Mutating an antibody against a HicB-like antitoxin

The target is a HicB-like antitoxin domain-containing protein from a toxin-antitoxin system, and the sequence here may be a single domain of it. The site spans several strands, an acidic loop and a helix bearing both hydrophobic and acidic side chains.

Target sequence: MRKIKITAELIPAEEGGYVVYCPELDITTEGETIAEAIEMLKDAAKGYIEVVGIENIPHFSEKIVKEELELVVNG

Starting antibody Fv: VH: QVQLVQSGAEVKKPGASVKVSCKASGYLFEFHLIHWVRQAPGQGLEWMGYISPYSGRAKYNEKFKGKATMTSDTSASTAYMELSSLRSDDTAVYYCAREGRGGFTLGYWGQGTTVTVSS VL: DIVMTQSPSTLSASVGDRVTITCKASQSIDNRLAWYQQKPGKAPKLLISDASSLQSGVPSRFSGSGSGTEFTLTISSLQPDDFATYFCQQYRRAPLTFGQGTKLEIK

Here is the predicted structure of the unmutated complex.
Amino acid sequence: MRKIKITAELIPAEEGGYVVYCPELDITTEGETIAEAIEMLKDAAKGYIEVVGIENIPHFSEKIVKEELELVVNG
Amino acid sequence: QVQLVQSGAEVKKPGASVKVSCKASGYLFEFHLIHWVRQAPGQGLEWMGYISPYSGRAKYNEKFKGKATMTSDTSASTAYMELSSLRSDDTAVYYCAREGRGGFTLGYWGQGTTVTVSS
Amino acid sequence: DIVMTQSPSTLSASVGDRVTITCKASQSIDNRLAWYQQKPGKAPKLLISDASSLQSGVPSRFSGSGSGTEFTLTISSLQPDDFATYFCQQYRRAPLTFGQGTKLEIK
Repeated sequence: MRKIKITAELIPAEEGGYVVYCPELDITTEGETIAEAIEMLKDAAKGYIEVVGIENIPHFSEKIVKEELELVVNG
Repeated sequence: QVQLVQSGAEVKKPGASVKVSCKASGYLFEFHLIHWVRQAPGQGLEWMGYISPYSGRAKYNEKFKGKATMTSDTSASTAYMELSSLRSDDTAVYYCAREGRGGFTLGYWGQGTTVTVSS
Repeated sequence: DIVMTQSPSTLSASVGDRVTITCKASQSIDNRLAWYQQKPGKAPKLLISDASSLQSGVPSRFSGSGSGTEFTLTISSLQPDDFATYFCQQYRRAPLTFGQGTKLEIK
């Protein structure tokens, strides 16, 4: 069992409802309320990861070397 | 590569219906919306709505409620739009599109399906 | 509905010209604006997302700017391939809406 963090970006409709996008997985679905949209995205994300495999998703792949840089700035 | 291939041109009489298909490839079909956009001759673009293959729900531009019905078949990786009670002013090119990176931008387009409604 | 208004409706220009197309939203859309190019008989092509982010493969002479209610698409030096119709589109909220289009013609 592995915990991962994903982001839900919500786009509202004028008559209600939301489109929800997950940038880490590049997947999209929808819900009638914010709560439903979030639960729908979590469910879709699990299904997507099961089909694709976590190791094949660049954001979560251990094959990618990431470097964090610290900059000293004045301001 | 993401590709959307639409069914061929249709010529219909007023009162008939037409069903346009949009076959997707190059991505997991159920995890993205399919939008439909129309363009009447010499006119701009009108967003008609989308189908979510994951939820099975469609959302329609109010202008097209009752005119358009959007469905999908995940096993065939295909979205459909049916237009009912056709009128001459339904003559247009109909596009399917999938969102690009970042949500609701329309990053991938089908080639368009011309629907002509004439007596 | 959020109304998108483009100006001008038609623009005549020569190869090498710098052109600017404006898009105004009836209410704030933050930076949720896309620009499309469409040539006759072809589907639209996405050029810019999030007001200013250039899509992969789009020439650097295209740029976008703006936020809130006013946005511009600029082509710094027109090429023959750029004569087309351009549409803006908001995606801050559904229904998605397009500007009426700007036809860019050769002078």

Numbering runs sequentially along each chain, without an antibody numbering scheme. Every structure and binding effect described here is predicted by computation, not measured.

1. What does heavy-chain Phe31Tyr do, given that this CDR-H1 ring rests against target Ile27, Ala44, Gly47 and Tyr48 while its backbone hydrogen-bonds to Thr28? The mutant ranks far worse and is dropped. It has no reliable pose, so crowding by the added hydroxyl is only a guess.

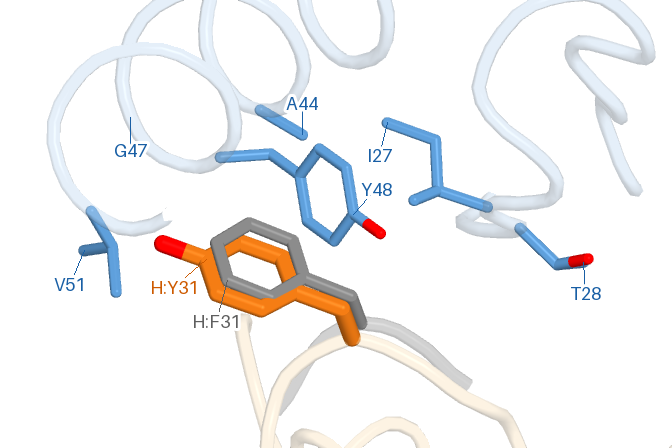
Heavy-chain Phe31Tyr is overlaid on the parent pose near target Ile27 and Tyr48, with the old side chain gray, the new one orange and target residues blue. In every panel, a dashed line is a polar contact in that particular model; only those that persist from model to model count as bonds in the text.

2. What about heavy-chain Phe31Tyr + Tyr54Arg, which also replaces a CDR-H2 ring that lies on target Met40, Asp43 and Ala44 and hydrogen-bonds to Asp43? This is a poorer predicted binder, and the parent sequence stays. Arginine could in principle pair with Asp43, but the placement is too uncertain to tell.

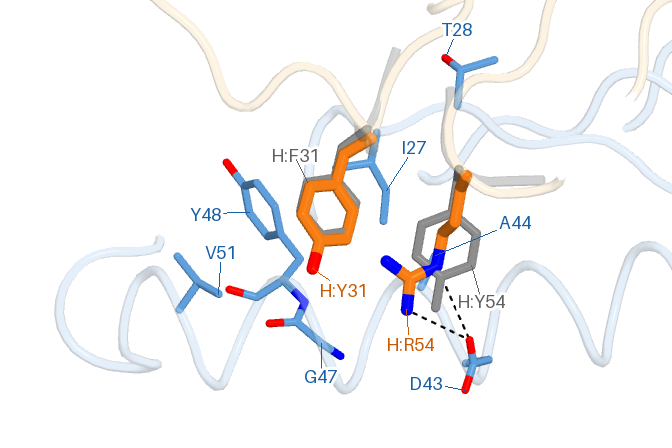
Heavy-chain Phe31Tyr + Tyr54Arg appears with target Ile27, Asp43, Ala44 and Tyr48.

3. How does heavy-chain Glu99Asp + light-chain Arg93Ile fare, when the CDR-H3 glutamate hydrogen-bonds to target Thr28 and the CDR-L3 arginine touches target Pro12 and Glu14? The modelled interface improves greatly, and both mutations enter the parent sequence. Asp99 keeps the hydrogen bond, Ile93 adds target Ala13 to the old contacts, and heavy-chain Ser55 settles against target Glu30. Shorter side chains may fit these strands more snugly, though neither mutation can be credited alone.

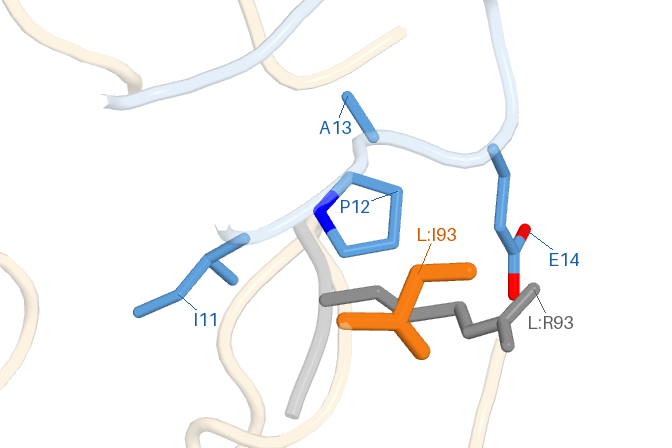
Light-chain Arg93Ile is shown beside target Pro12, Ala13 and Glu14.

4. In CDR-H3, heavy-chain Phe104 covers target Ile11 and Val19, so what follows from Phe104Leu? The mutant is expected to be a much weaker binder and is discarded. Leucine is also hydrophobic, but its branched shape may fit less well than a flat ring. No dependable pose is available to check this.

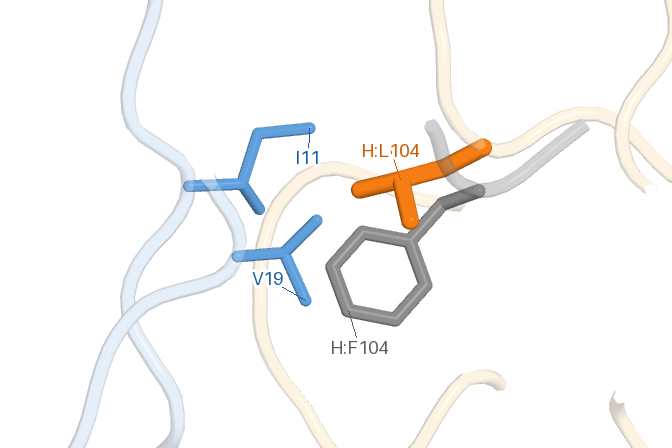
Heavy-chain Phe104Leu is laid onto the parent pose by target Ile11 and Val19.

5. What happens with heavy-chain Arg57Asn + Gly102Leu, where the CDR-H2 arginine forms salt bridges with target Glu30 and Glu36 and the CDR-H3 glycine grazes target Ile11 and Tyr21? The modelled interaction gets much weaker, so neither is kept. The antibody cannot be placed with confidence. Lost charge pairing, new bulk in the loop or both could be responsible.

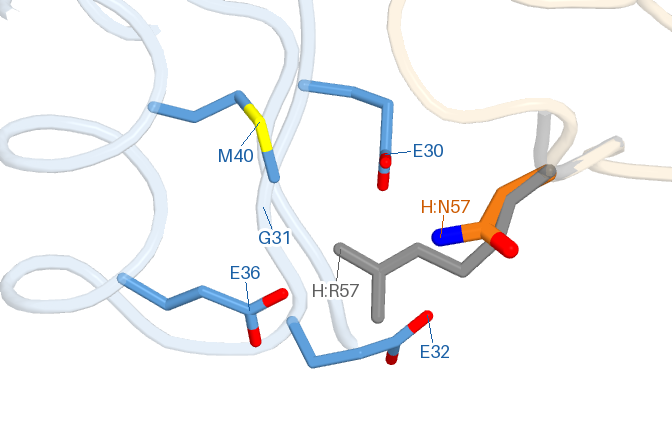
Heavy-chain Arg57Asn is superimposed on the parent pose near target Glu30, Glu32 and Glu36.

6. How does heavy-chain Phe31Tyr + Phe104Val do, altering both the ring beside target Ile27 and Tyr48 and the ring over target Ile11 and Val19? It ranks better and becomes the parent sequence. Tyr31 gives up target Gly47 but gains a hydrogen bond to the Tyr48 backbone, and Val104 keeps both hydrophobic partners. Heavy-chain Lys59 loses its salt bridge to target Glu32. The new bond may help, yet Phe31Tyr alone ranks far worse in mutant 1, so its effect seems to depend on the surrounding sequence.

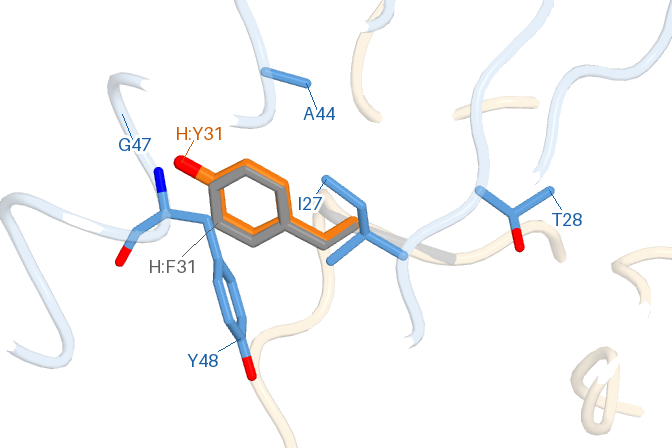
Heavy-chain Phe31Tyr sits among target Ile27, Thr28, Ala44 and Tyr48.

7. What comes of light-chain Ala94Leu, at a CDR-L3 residue that touches target Ala13 and pairs backbone to backbone with Pro12 and Glu14? The result is a better predicted binder, and the mutation is carried forward. The contact partners are unchanged and do not explain the gain, although leucine may fill the space more fully.

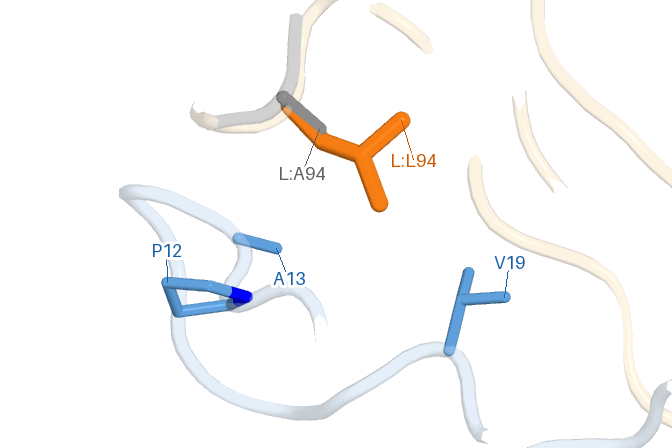
Light-chain Ala94Leu is drawn with target Pro12, Ala13 and Val19.

8. Heavy-chain Tyr54 hydrogen-bonds to target Asp43 and the Ala44 backbone, so what does removing its hydroxyl with Tyr54Phe do? The mutant ranks about the same, and tyrosine stays. Phe54 loses those bonds but still lies on target Met40, Asp43 and Ala44, while heavy-chain Tyr31 picks up target Gly47. Ring packing probably matters more here than the hydroxyl.

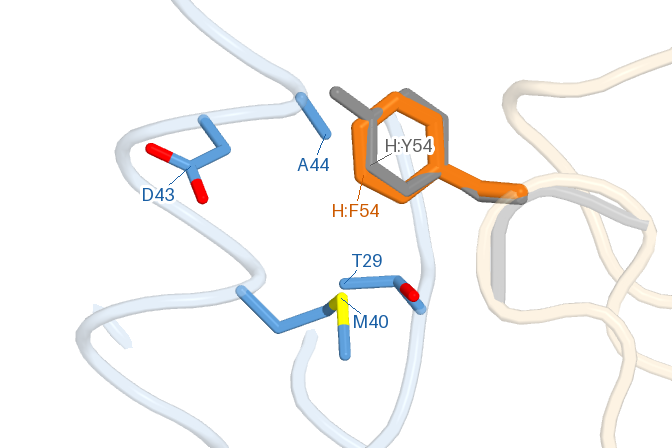
Heavy-chain Tyr54Phe faces target Met40, Asp43 and Ala44.

9. What of heavy-chain Tyr50Asn + Tyr54Phe, which also removes a CDR-H2 ring resting on target Val19 and Glu30? The modelled interface deteriorates sharply, and the pair is rejected. Asn50 finds no lasting partner, and Phe54 moves to a different patch, target Pro58, Ser61 and Lys63. Heavy-chain Tyr31 and Lys59 lose hydrogen bonds too. Since Tyr54Phe alone is neutral, losing Tyr50 is the likely cause.

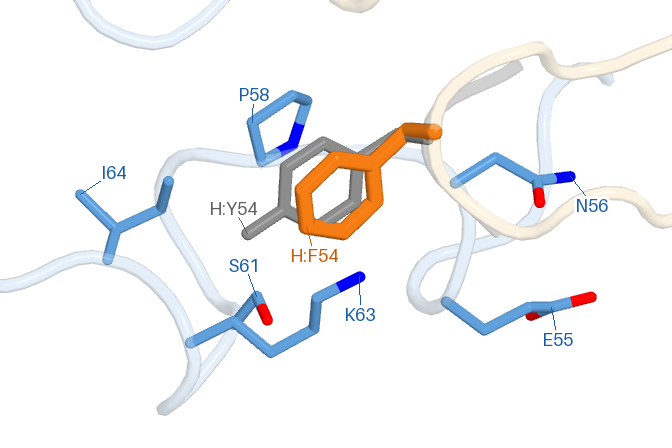
Heavy-chain Tyr54Phe is shown near target Pro58, Ser61 and Lys63, with the parent laid onto the mutant's pose.

10. How does light-chain Tyr91His + Ile93Asn compare, when in CDR-L3 the tyrosine only brushes target Ile11 and the isoleucine lies along Pro12, Ala13 and Glu14? The modelled interaction is essentially unchanged, and the parent sequence stands. His91 remains marginal, and Asn93 just reaches target Ile11 and Pro12. Close packing at position 93 appears dispensable, at least in this pairing.

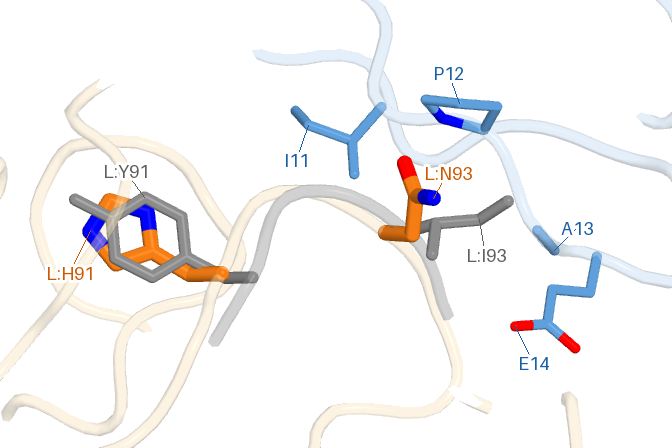
Light-chain Tyr91His + Ile93Asn appears alongside target Ile11 through Glu14.

11. What does heavy-chain Lys59Ile + Gly102Leu bring, given that the CDR-H2 lysine touches target Ala13 and hydrogen-bonds to the Gly16 backbone, while the glycine skims target Ile11 and Tyr21? It is a far poorer predicted binder and is set aside. No trustworthy pose emerges. Gly102Leu is shared with mutant 5, which suggests the loop needs glycine's small size or flexibility, but it is never tested alone.

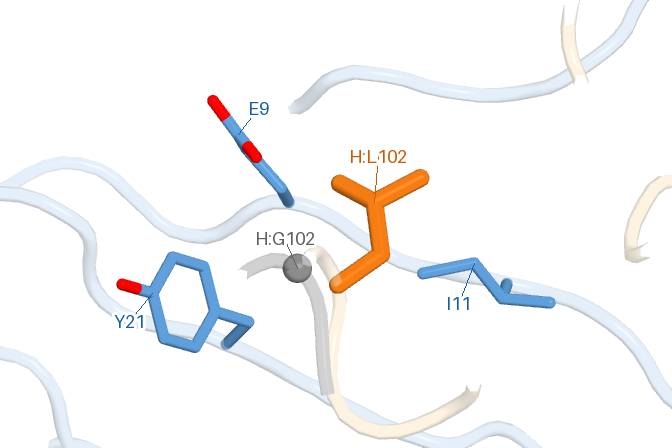
Heavy-chain Gly102Leu is overlaid on the parent pose by target Glu9, Ile11 and Tyr21.

12. And heavy-chain Val104Leu + light-chain Ile93Asn, replacing the valine on target Ile11 and Val19 and the isoleucine along Pro12 to Glu14? The modelled interaction gets weaker, so both are dropped. Leu104 keeps valine's partners, Asn93 makes only glancing contact, and heavy-chain Ser55 no longer packs against target Glu30. Mutants 4 and 10 point toward leucine as the problem without proving it.

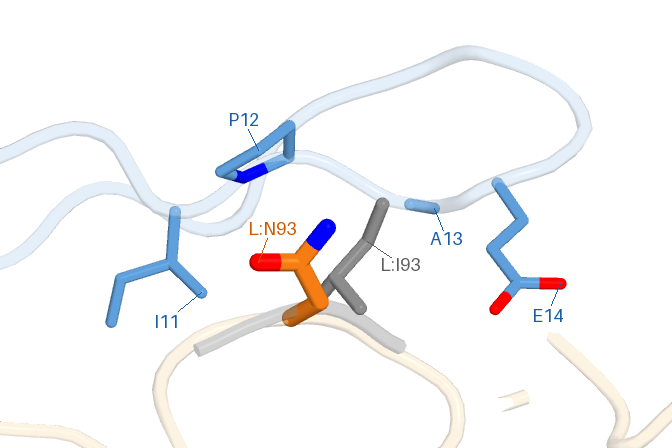
Light-chain Ile93Asn is drawn beside target Ile11 through Glu14.

13. What if heavy-chain Val104Ser puts a small polar group where valine meets target Ile11 and Val19? The ranking hardly moves, and valine is retained. Ser104 scarcely reaches either residue, but heavy-chain Arg101 gains a salt bridge to target Asp26, and heavy-chain Leu33 contacts target Thr29. These additions may offset the lost packing.

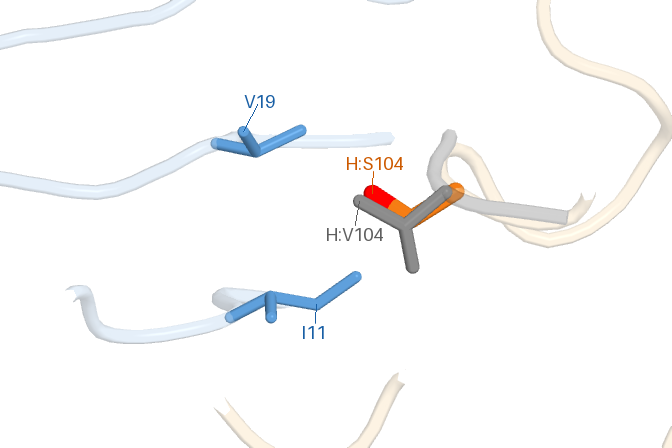
Heavy-chain Val104Ser is shown with target Ile11 and Val19.

14. What is the effect of light-chain Leu94Arg, where leucine touches target Ala13 and makes backbone bonds to Pro12 and Glu14? This mutant is expected to be a weaker binder, and leucine remains. Arg94 preserves those contacts, but heavy-chain Lys59 leaves target Ala13 and Gly16 for a salt bridge with Glu32. The long, positive arginine may be displacing the lysine.

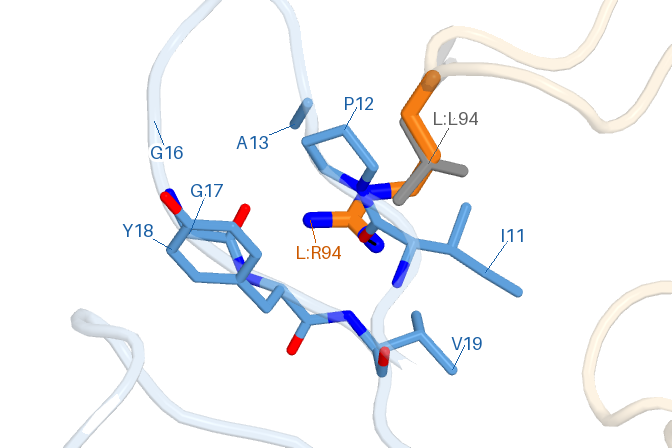
Light-chain Leu94Arg lies near target Pro12, Ala13, Gly16 and Val19.

15. How does heavy-chain Tyr31Val + light-chain Ile93Tyr fare, shrinking the residue on target Ile27, Ala44 and Tyr48 and enlarging the one along Pro12 to Glu14? The modelled interface deteriorates, and neither is adopted. Val31 keeps the backbone bond to target Thr28 but loses Ala44 and the Tyr48 hydrogen bond, while Tyr93 packs only against target Pro12. Heavy-chain Leu28 and Ser55 also lose packing. Either mutation could account for the looser fit.

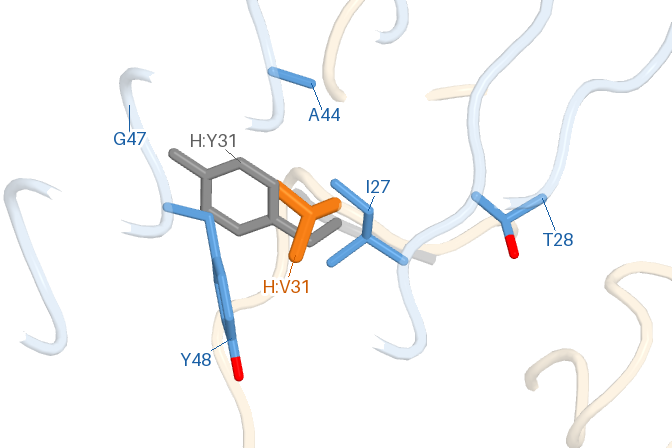
Heavy-chain Tyr31Val appears among target Ile27, Thr28, Ala44 and Tyr48.

The best design overall is mutant 7, a far better predicted binder than the start. It carries heavy-chain Phe31Tyr + Glu99Asp + Phe104Val and light-chain Arg93Ile + Ala94Leu.

Final sequence: VH: QVQLVQSGAEVKKPGASVKVSCKASGYLFEYHLIHWVRQAPGQGLEWMGYISPYSGRAKYNEKFKGKATMTSDTSASTAYMELSSLRSDDTAVYYCARDGRGGVTLGYWGQGTTVTVSS VL: DIVMTQSPSTLSASVGDRVTITCKASQSIDNRLAWYQQKPGKAPKLLISDASSLQSGVPSRFSGSGSGTEFTLTISSLQPDDFATYFCQQYRILPLTFGQGTKLEIK

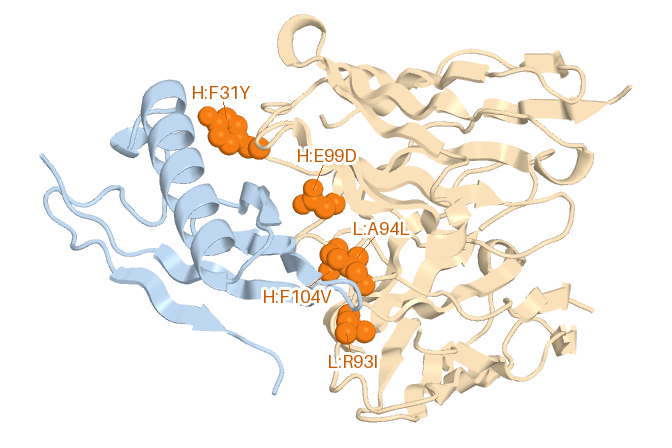
The whole final complex shows the target in pale blue, the antibody in pale orange and the mutated side chains as orange spheres.

Against this target, the predictions favor aromatic rings at three heavy-chain positions: Tyr31 between target Ile27 and the helix, Tyr50 over target Val19 and Glu30, and tyrosine or phenylalanine at 54 against the helix. Tyr31 gains its place only together with heavy-chain Val104, which covers target Ile11 and Val19, although serine serves about as well at 104. The favored design also sets heavy-chain Arg57 among target Glu30, Glu32 and Glu36, and heavy-chain Asp99 on target Thr28, though neither contribution is isolated.

In the light chain, the predictions favor leucine at 94, with its backbone paired to target Pro12 and Glu14. Isoleucine fits at 93, where there appears to be some latitude. They disfavor arginine at light-chain 94, leucine at heavy-chain 104 and asparagine at heavy-chain 50. On the weaker evidence of paired mutations, they also argue against removing the rings at heavy-chain 31 and 54 or replacing heavy-chain Gly102 with a bulky residue.